Mutating a minibinder against a bacterial DUF1330 protein

The target is a bacterial DUF1330 domain-containing protein.

Target sequence: MSAYCVFDLLNVTDPEKMEQYRAGVFDNVARHGGKYLTVGGNPAVAEGHWQPNFLVVIEFPSLQQAHDWYDSDDYADLKALSLSGSESNAVFVEGF

Starting minibinder: MSEAERFREIRARMKEAERIYREYLRRGKESREVDRAYNQALARILFAEEFGEPLDRLEAALQRVFELLAAQ

Structure prediction before any mutation:
């Protein structure tokens, strides 16, 4: 069963940190079995109050693998750059 | 002008937009439209190299940011 990590990048508060994040994150995700499905996404709101800014969707082979990546030592430095250099909301959801 | 030169110019213009946006914030201004347009453009430009977003679209997004900031 696939899983999806959905990030909505709301603010880039430290562009220099986010440049370092960008430089490493795509290879990092790939090493952990993740696949980017969209980056930015050009969201078109169909209903409701949510106004997404910049949507990133990453597919993993399972919810467990998504959590293992996010909590891994391998991702930790990149995660720290993202958390200190931006504001985002994120949810991990299980697919079929 | 090469695509690499165009992209460097877009990044330079984005730094100018950042300077103006910081002044807008320092003046205590609040506009969801301005904040959203600015933050979307910044994120798109930051990640554009990896995903090859058309430069015309990035230029348009950045131009909109400048127009919105100028109205503040």

Every structure and every effect on binding described here is predicted by computer, not measured.

The binder's Phe47 rests against the target's Arg22, Phe26, Val39 and Phe54. After F47M, how well is this binder predicted to bind? Far less well than its parent, the starting design. No reliable bound arrangement emerges, which suggests that a flexible chain cannot replace the broad ring.

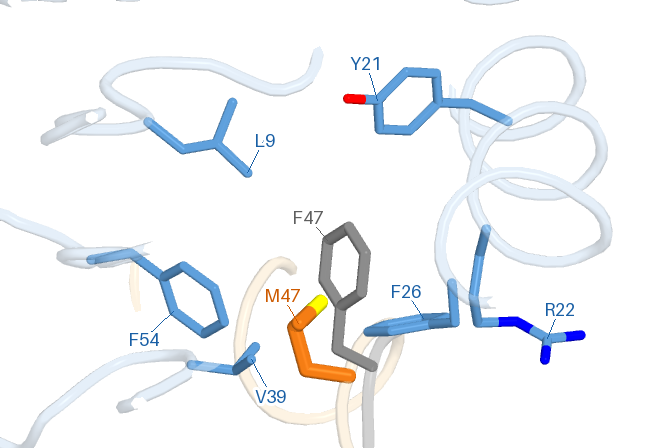
F47M, laid onto the parent's pose, with the old side chain gray, the new one orange, and target residues including Arg22, Phe26, Val39 and Phe54 blue. These views use one predicted model apiece and draw its polar contacts as dashes; only those that persist from model to model count as bonds in the text.

The binder's Glu50 touches the target's Phe26. In which direction does E50D push predicted binding? Nowhere much. Asp50 keeps that contact and forms a salt bridge with the target's Arg22, while the binder's Phe51 leaves the target's Tyr36. These changes may offset each other, and the parent stays.

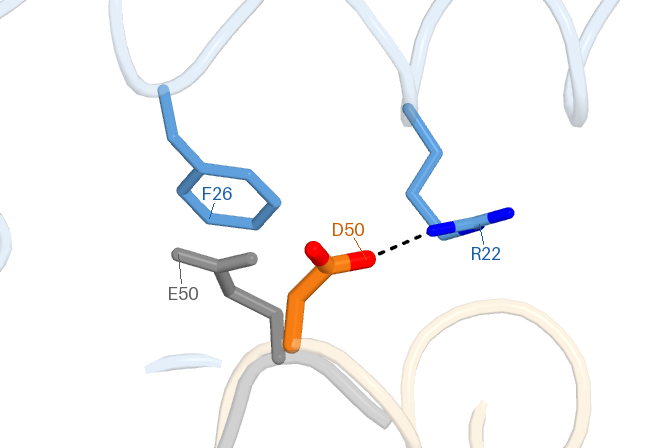
E50D beside the target's Arg22 and Phe26.

The binder's Leu46 lies against the target's Val12 and Glu19, and its backbone hydrogen-bonds to the target's Arg22. Gain, loss or no change from L46R? A large predicted loss. The variant finds no convincing placement, perhaps because a long, positive side chain fits badly so near the target's own arginine.

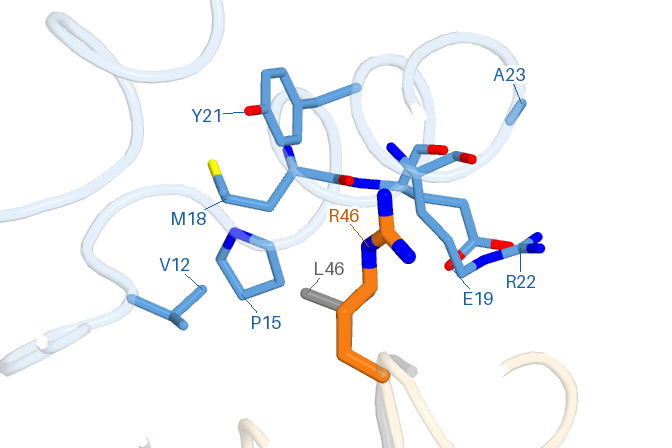
L46R, laid onto the parent's pose, among the target's Val12, Met18, Glu19 and Arg22.

E50M removes the charge of the binder's Glu50, next to the target's Phe26. Can this variant out-bind the parent? No, the prediction is roughly a tie. Met50 touches the target's Arg22 and Phe26, while the binder's Phe47 loses touch with that same Phe26. A negative charge seems dispensable here, though Glu50 is retained.

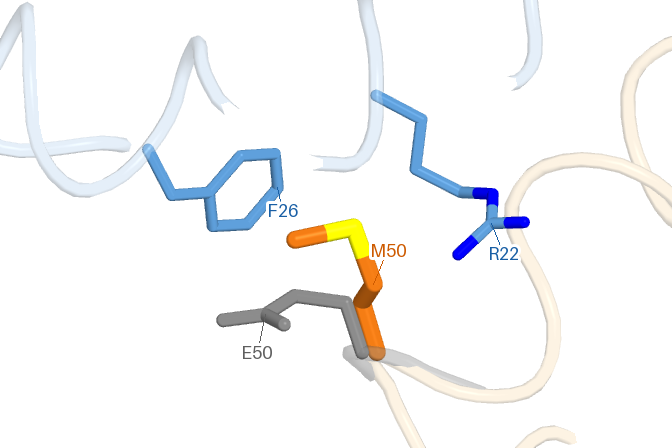
E50M beside the target's Arg22 and Phe26.

The binder's Arg36 hydrogen-bonds to the target's backbone at Gln51 and Pro52, and its Leu42 touches the target's Val12. After R36H/L42Y, what binding should we expect? About the same as before, so neither mutation is kept. His36 bonds only to Pro52, while Tyr42 spans the target's Val12 and Pro15. Among other shifts, the binder's Asn39 loses its hydrogen bond to the target's Asn11. A gain may be masking a loss, but this step cannot separate them.

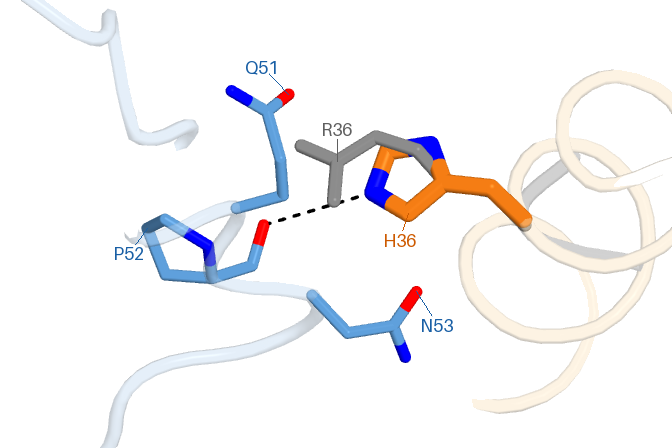
R36H near the target's Gln51, Pro52 and Asn53.

Now take the binder's Leu42 alone, still against the target's Val12. Which way does L42F move computed binding? Upward, and this variant becomes the parent. Phe42 covers the target's Val12 and Pro15, and the binder's Glu18 now meets that proline too. The larger ring probably makes fuller use of this nonpolar patch.

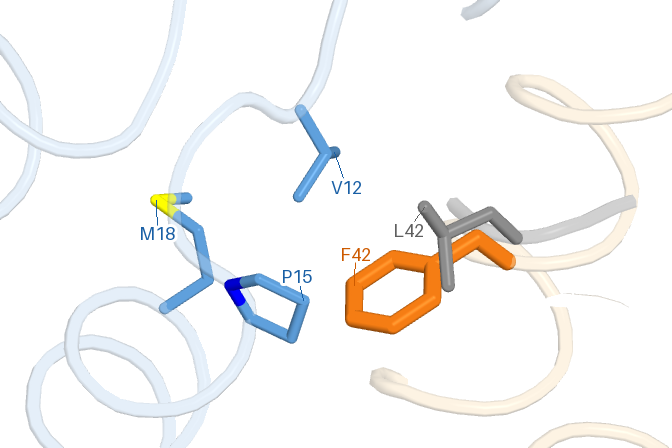
L42F with the target's Val12, Pro15 and Met18.

In this parent, the binder's Leu46 sits against Met18, Glu19 and Arg22 on a target helix. Does L46V bring a gain, a loss or no change? A predicted loss. Val46 keeps Glu19 and Arg22 but seems too short to reach the nonpolar Met18.

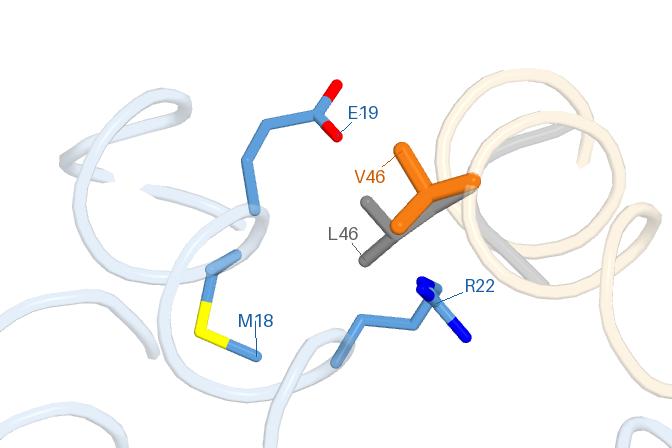
L46V with the target's Met18, Glu19 and Arg22.

The binder's Ala43 and Arg44 both touch the target's Phe54. Can A43K/R44K out-bind the parent? No, it is predicted to fall short. Lys43 lies against the target's Leu9, Val12 and Phe54, hydrogen-bonding to Asn53 and to the backbone of Leu9 and Leu10. Lys44 trades Phe54 for a hydrogen bond to the target's Asn42, and packing elsewhere on the target's Pro15 and Asn53 is lost. Burying a charge at position 43 may cost more than the bonds repay, but either mutation could be responsible.

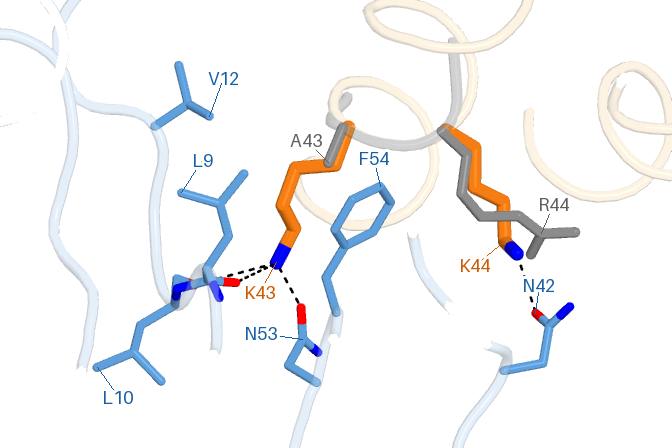
A43K/R44K among the target's Leu9, Leu10, Val12, Asn42, Asn53 and Phe54.

The binder's Phe51 contacts the target's Phe26, Tyr36 and Val39. After F51M, how well does the binder hold on? About as well as before, by prediction, so the parent stands. Met51 touches the target's Val39 and Phe54, and the binder's Glu50 gains a salt bridge to the target's Arg22. This ring is apparently not essential.

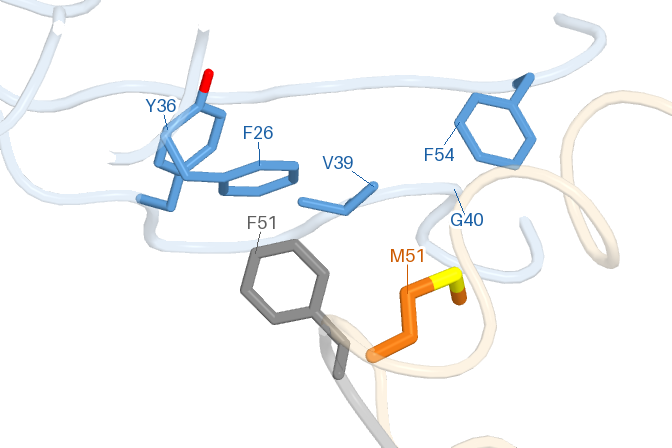
F51M with the target's Phe26, Tyr36, Val39 and Phe54.

Return to the binder's Ala43, beside the target's Phe54. In which direction does A43V push modelled binding? Sharply downward. Val43 adds contact with the target's Leu9, but the binder's Arg11 now sits near the like-charged Arg22 of the target. That repulsion may contribute, as may valine's branching next to the backbone, which suits a helix poorly.

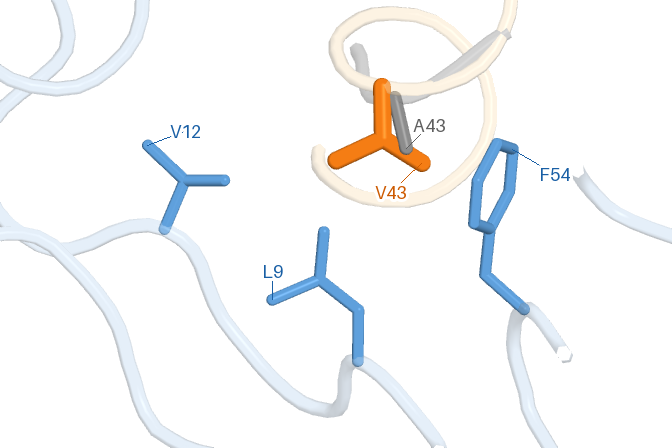
A43V with the target's Leu9, Val12 and Phe54.

F51T puts a small, polar residue where the binder's ring meets the target's Phe26, Tyr36 and Val39. Gain, loss or no change? A large predicted gain, and F51T joins L42F in the parent. Of those partners Thr51 keeps only Val39, so the contacts do not explain the result. Simply removing the ring cannot be the whole reason, since methionine makes little difference.

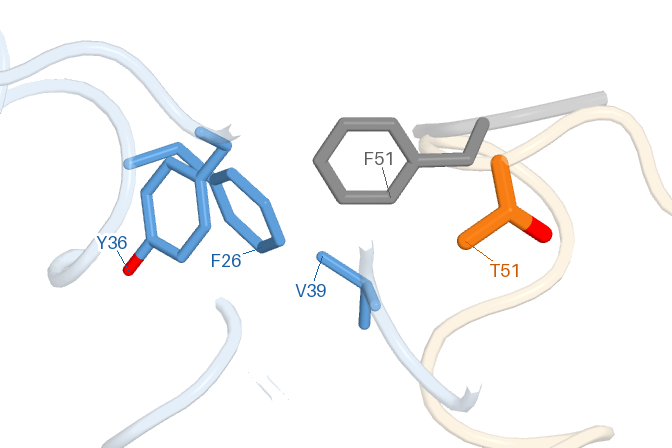
F51T with the target's Phe26, Tyr36 and Val39.

The binder's Leu46 still rests on the target's Met18, Glu19 and Arg22. Can L46Q out-bind the new parent? No, it is computed to fall far short. Gln46 touches Met18 and bonds through its backbone to Arg22, while the binder's Asn39 loses its hydrogen bonds to the target's Asn11 and Val12. Together with the arginine and valine variants, this suggests that the site needs both leucine's reach and its nonpolar character.

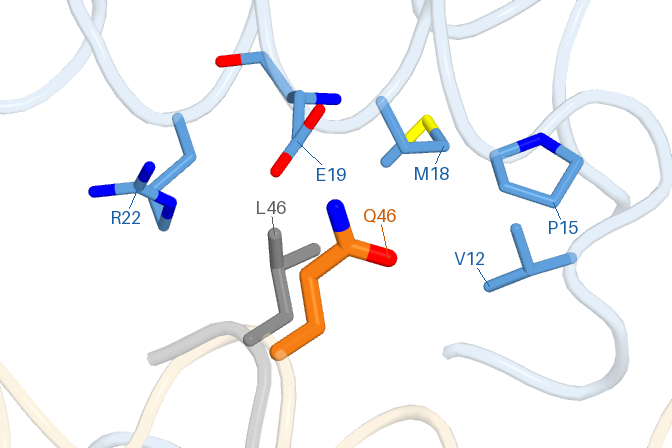
L46Q among the target's Val12, Pro15, Met18, Glu19 and Arg22.

Consider again the binder's Phe47, among the target's Arg22, Phe26, Val39 and Phe54. After F47I, how well is the binder expected to bind? Far less well. Ile47 touches the same residues, though the binder's Thr51 loses the target's Val39. As with methionine, the likely lesson is that a flat aromatic face fills this site in a way that an aliphatic chain does not.

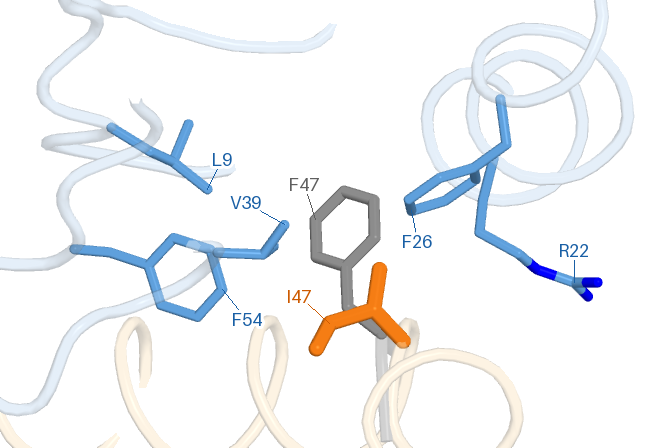
F47I among the target's Leu9, Arg22, Phe26, Val39 and Phe54.

The binder's Asn39 touches the target's Leu10 and Asn11, hydrogen-bonding to Asn11 and the Val12 backbone, while the binder's Phe42 covers the target's Val12 and Pro15. Which way does N39F/F42L push predicted binding? Steeply downward. Phe39 lies against Asn11 and Val12 without those bonds, and Leu42 loses Pro15. Undoing L42F probably hurts, and the lost hydrogen bonds may add to the cost, but their shares are unknown.

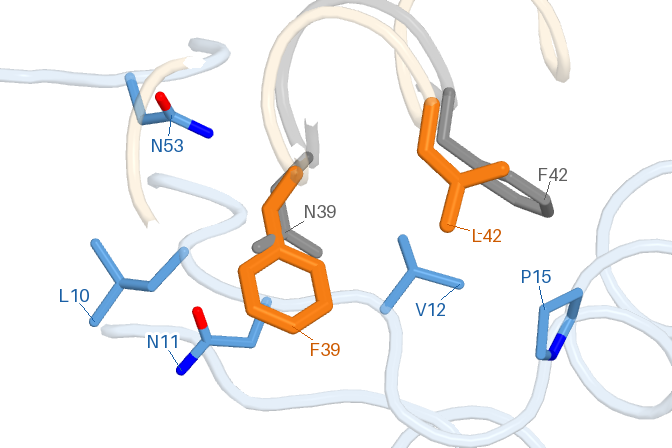
N39F/F42L with the target's Leu10, Asn11, Val12 and Pro15.

The binder's Arg36 still bonds to the backbone of Gln51 and Pro52 in a target loop. Gain, loss or no change from R36H alone? A loss, in the model. His36 bonds to Pro52 and touches the target's Asn53 but lets go of Gln51, and the binder's Asn39 loses its bond to the target's Val12. Arginine's long reach and multiple donors seem to suit this loop, and Tyr42 may have compensated in the earlier pair.

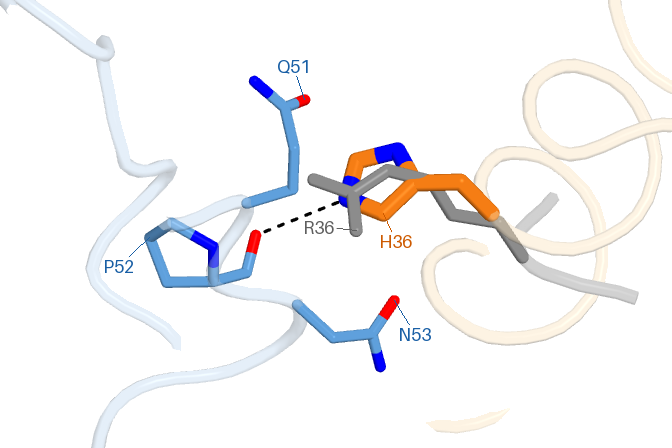
R36H near the target's Gln51, Pro52 and Asn53.

The binder's Glu18 touches the target's Pro15, and its Ala43 touches the target's Phe54. Can E18I/A43F out-bind the parent? Yes, it is predicted to, and both mutations are kept. Ile18 stays on Pro15, while Phe43 spreads across the target's Leu9, Asn11, Val12 and Phe54. The binder's Phe42 and Phe47 also reach the target's Met18 and Leu9, respectively. Broader nonpolar packing is a plausible reason, though neither mutation can be credited alone. Size by itself seems not to be valine's problem at position 43.

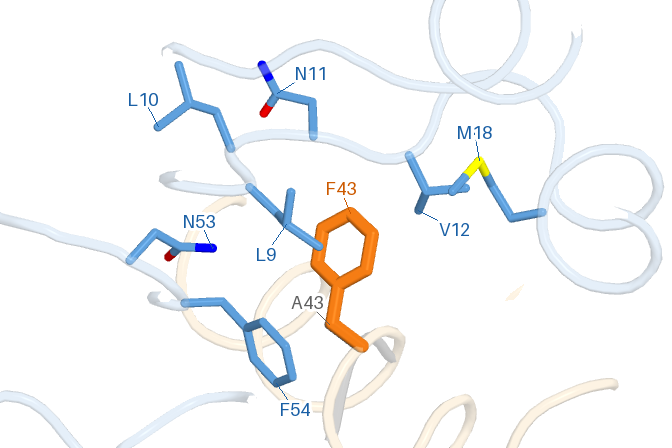
A43F among the target's Leu9, Asn11, Val12 and Phe54.

The best design overall carries E18I/L42F/A43F/F51T. Its interface is modelled with confidence, and it is predicted to bind far better than the start.

Final sequence: MSEAERFREIRARMKEAIRIYREYLRRGKESREVDRAYNQAFFRILFAEETGEPLDRLEAALQRVFELLAAQ

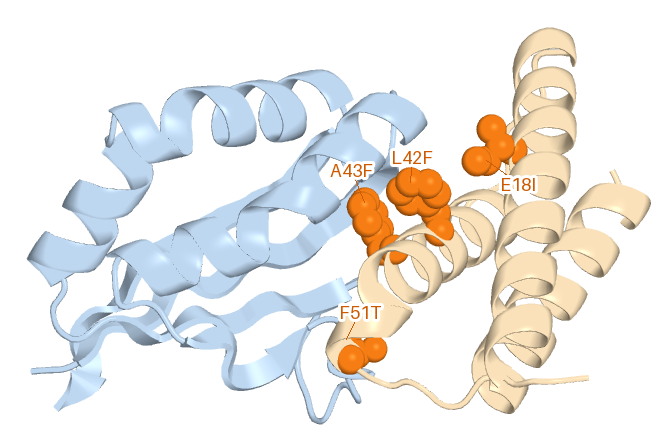
The final complex, with the target pale blue, the binder pale orange and the side chains that differ from the start as orange spheres.

So what does this target want? The predictions favor a nonpolar face on the binder's second helix: Phe47 among the target's Arg22, Phe26, Val39 and Phe54, Leu46 reaching the target's Met18, and Phe42 over the target's Val12 and Pro15. They also favor the binder's Phe43 and Ile18 as a pair, and threonine over phenylalanine or methionine at position 51. Alongside this face they favor keeping the binder's Arg36 and, less certainly, Asn39 for hydrogen bonds to the target's backbone, while position 50 accepts glutamate, aspartate or methionine.

The predictions disfavor an aliphatic chain at binder position 47, a shorter, polar or charged residue at 46, valine at 43, and lysines together at 43 and 44.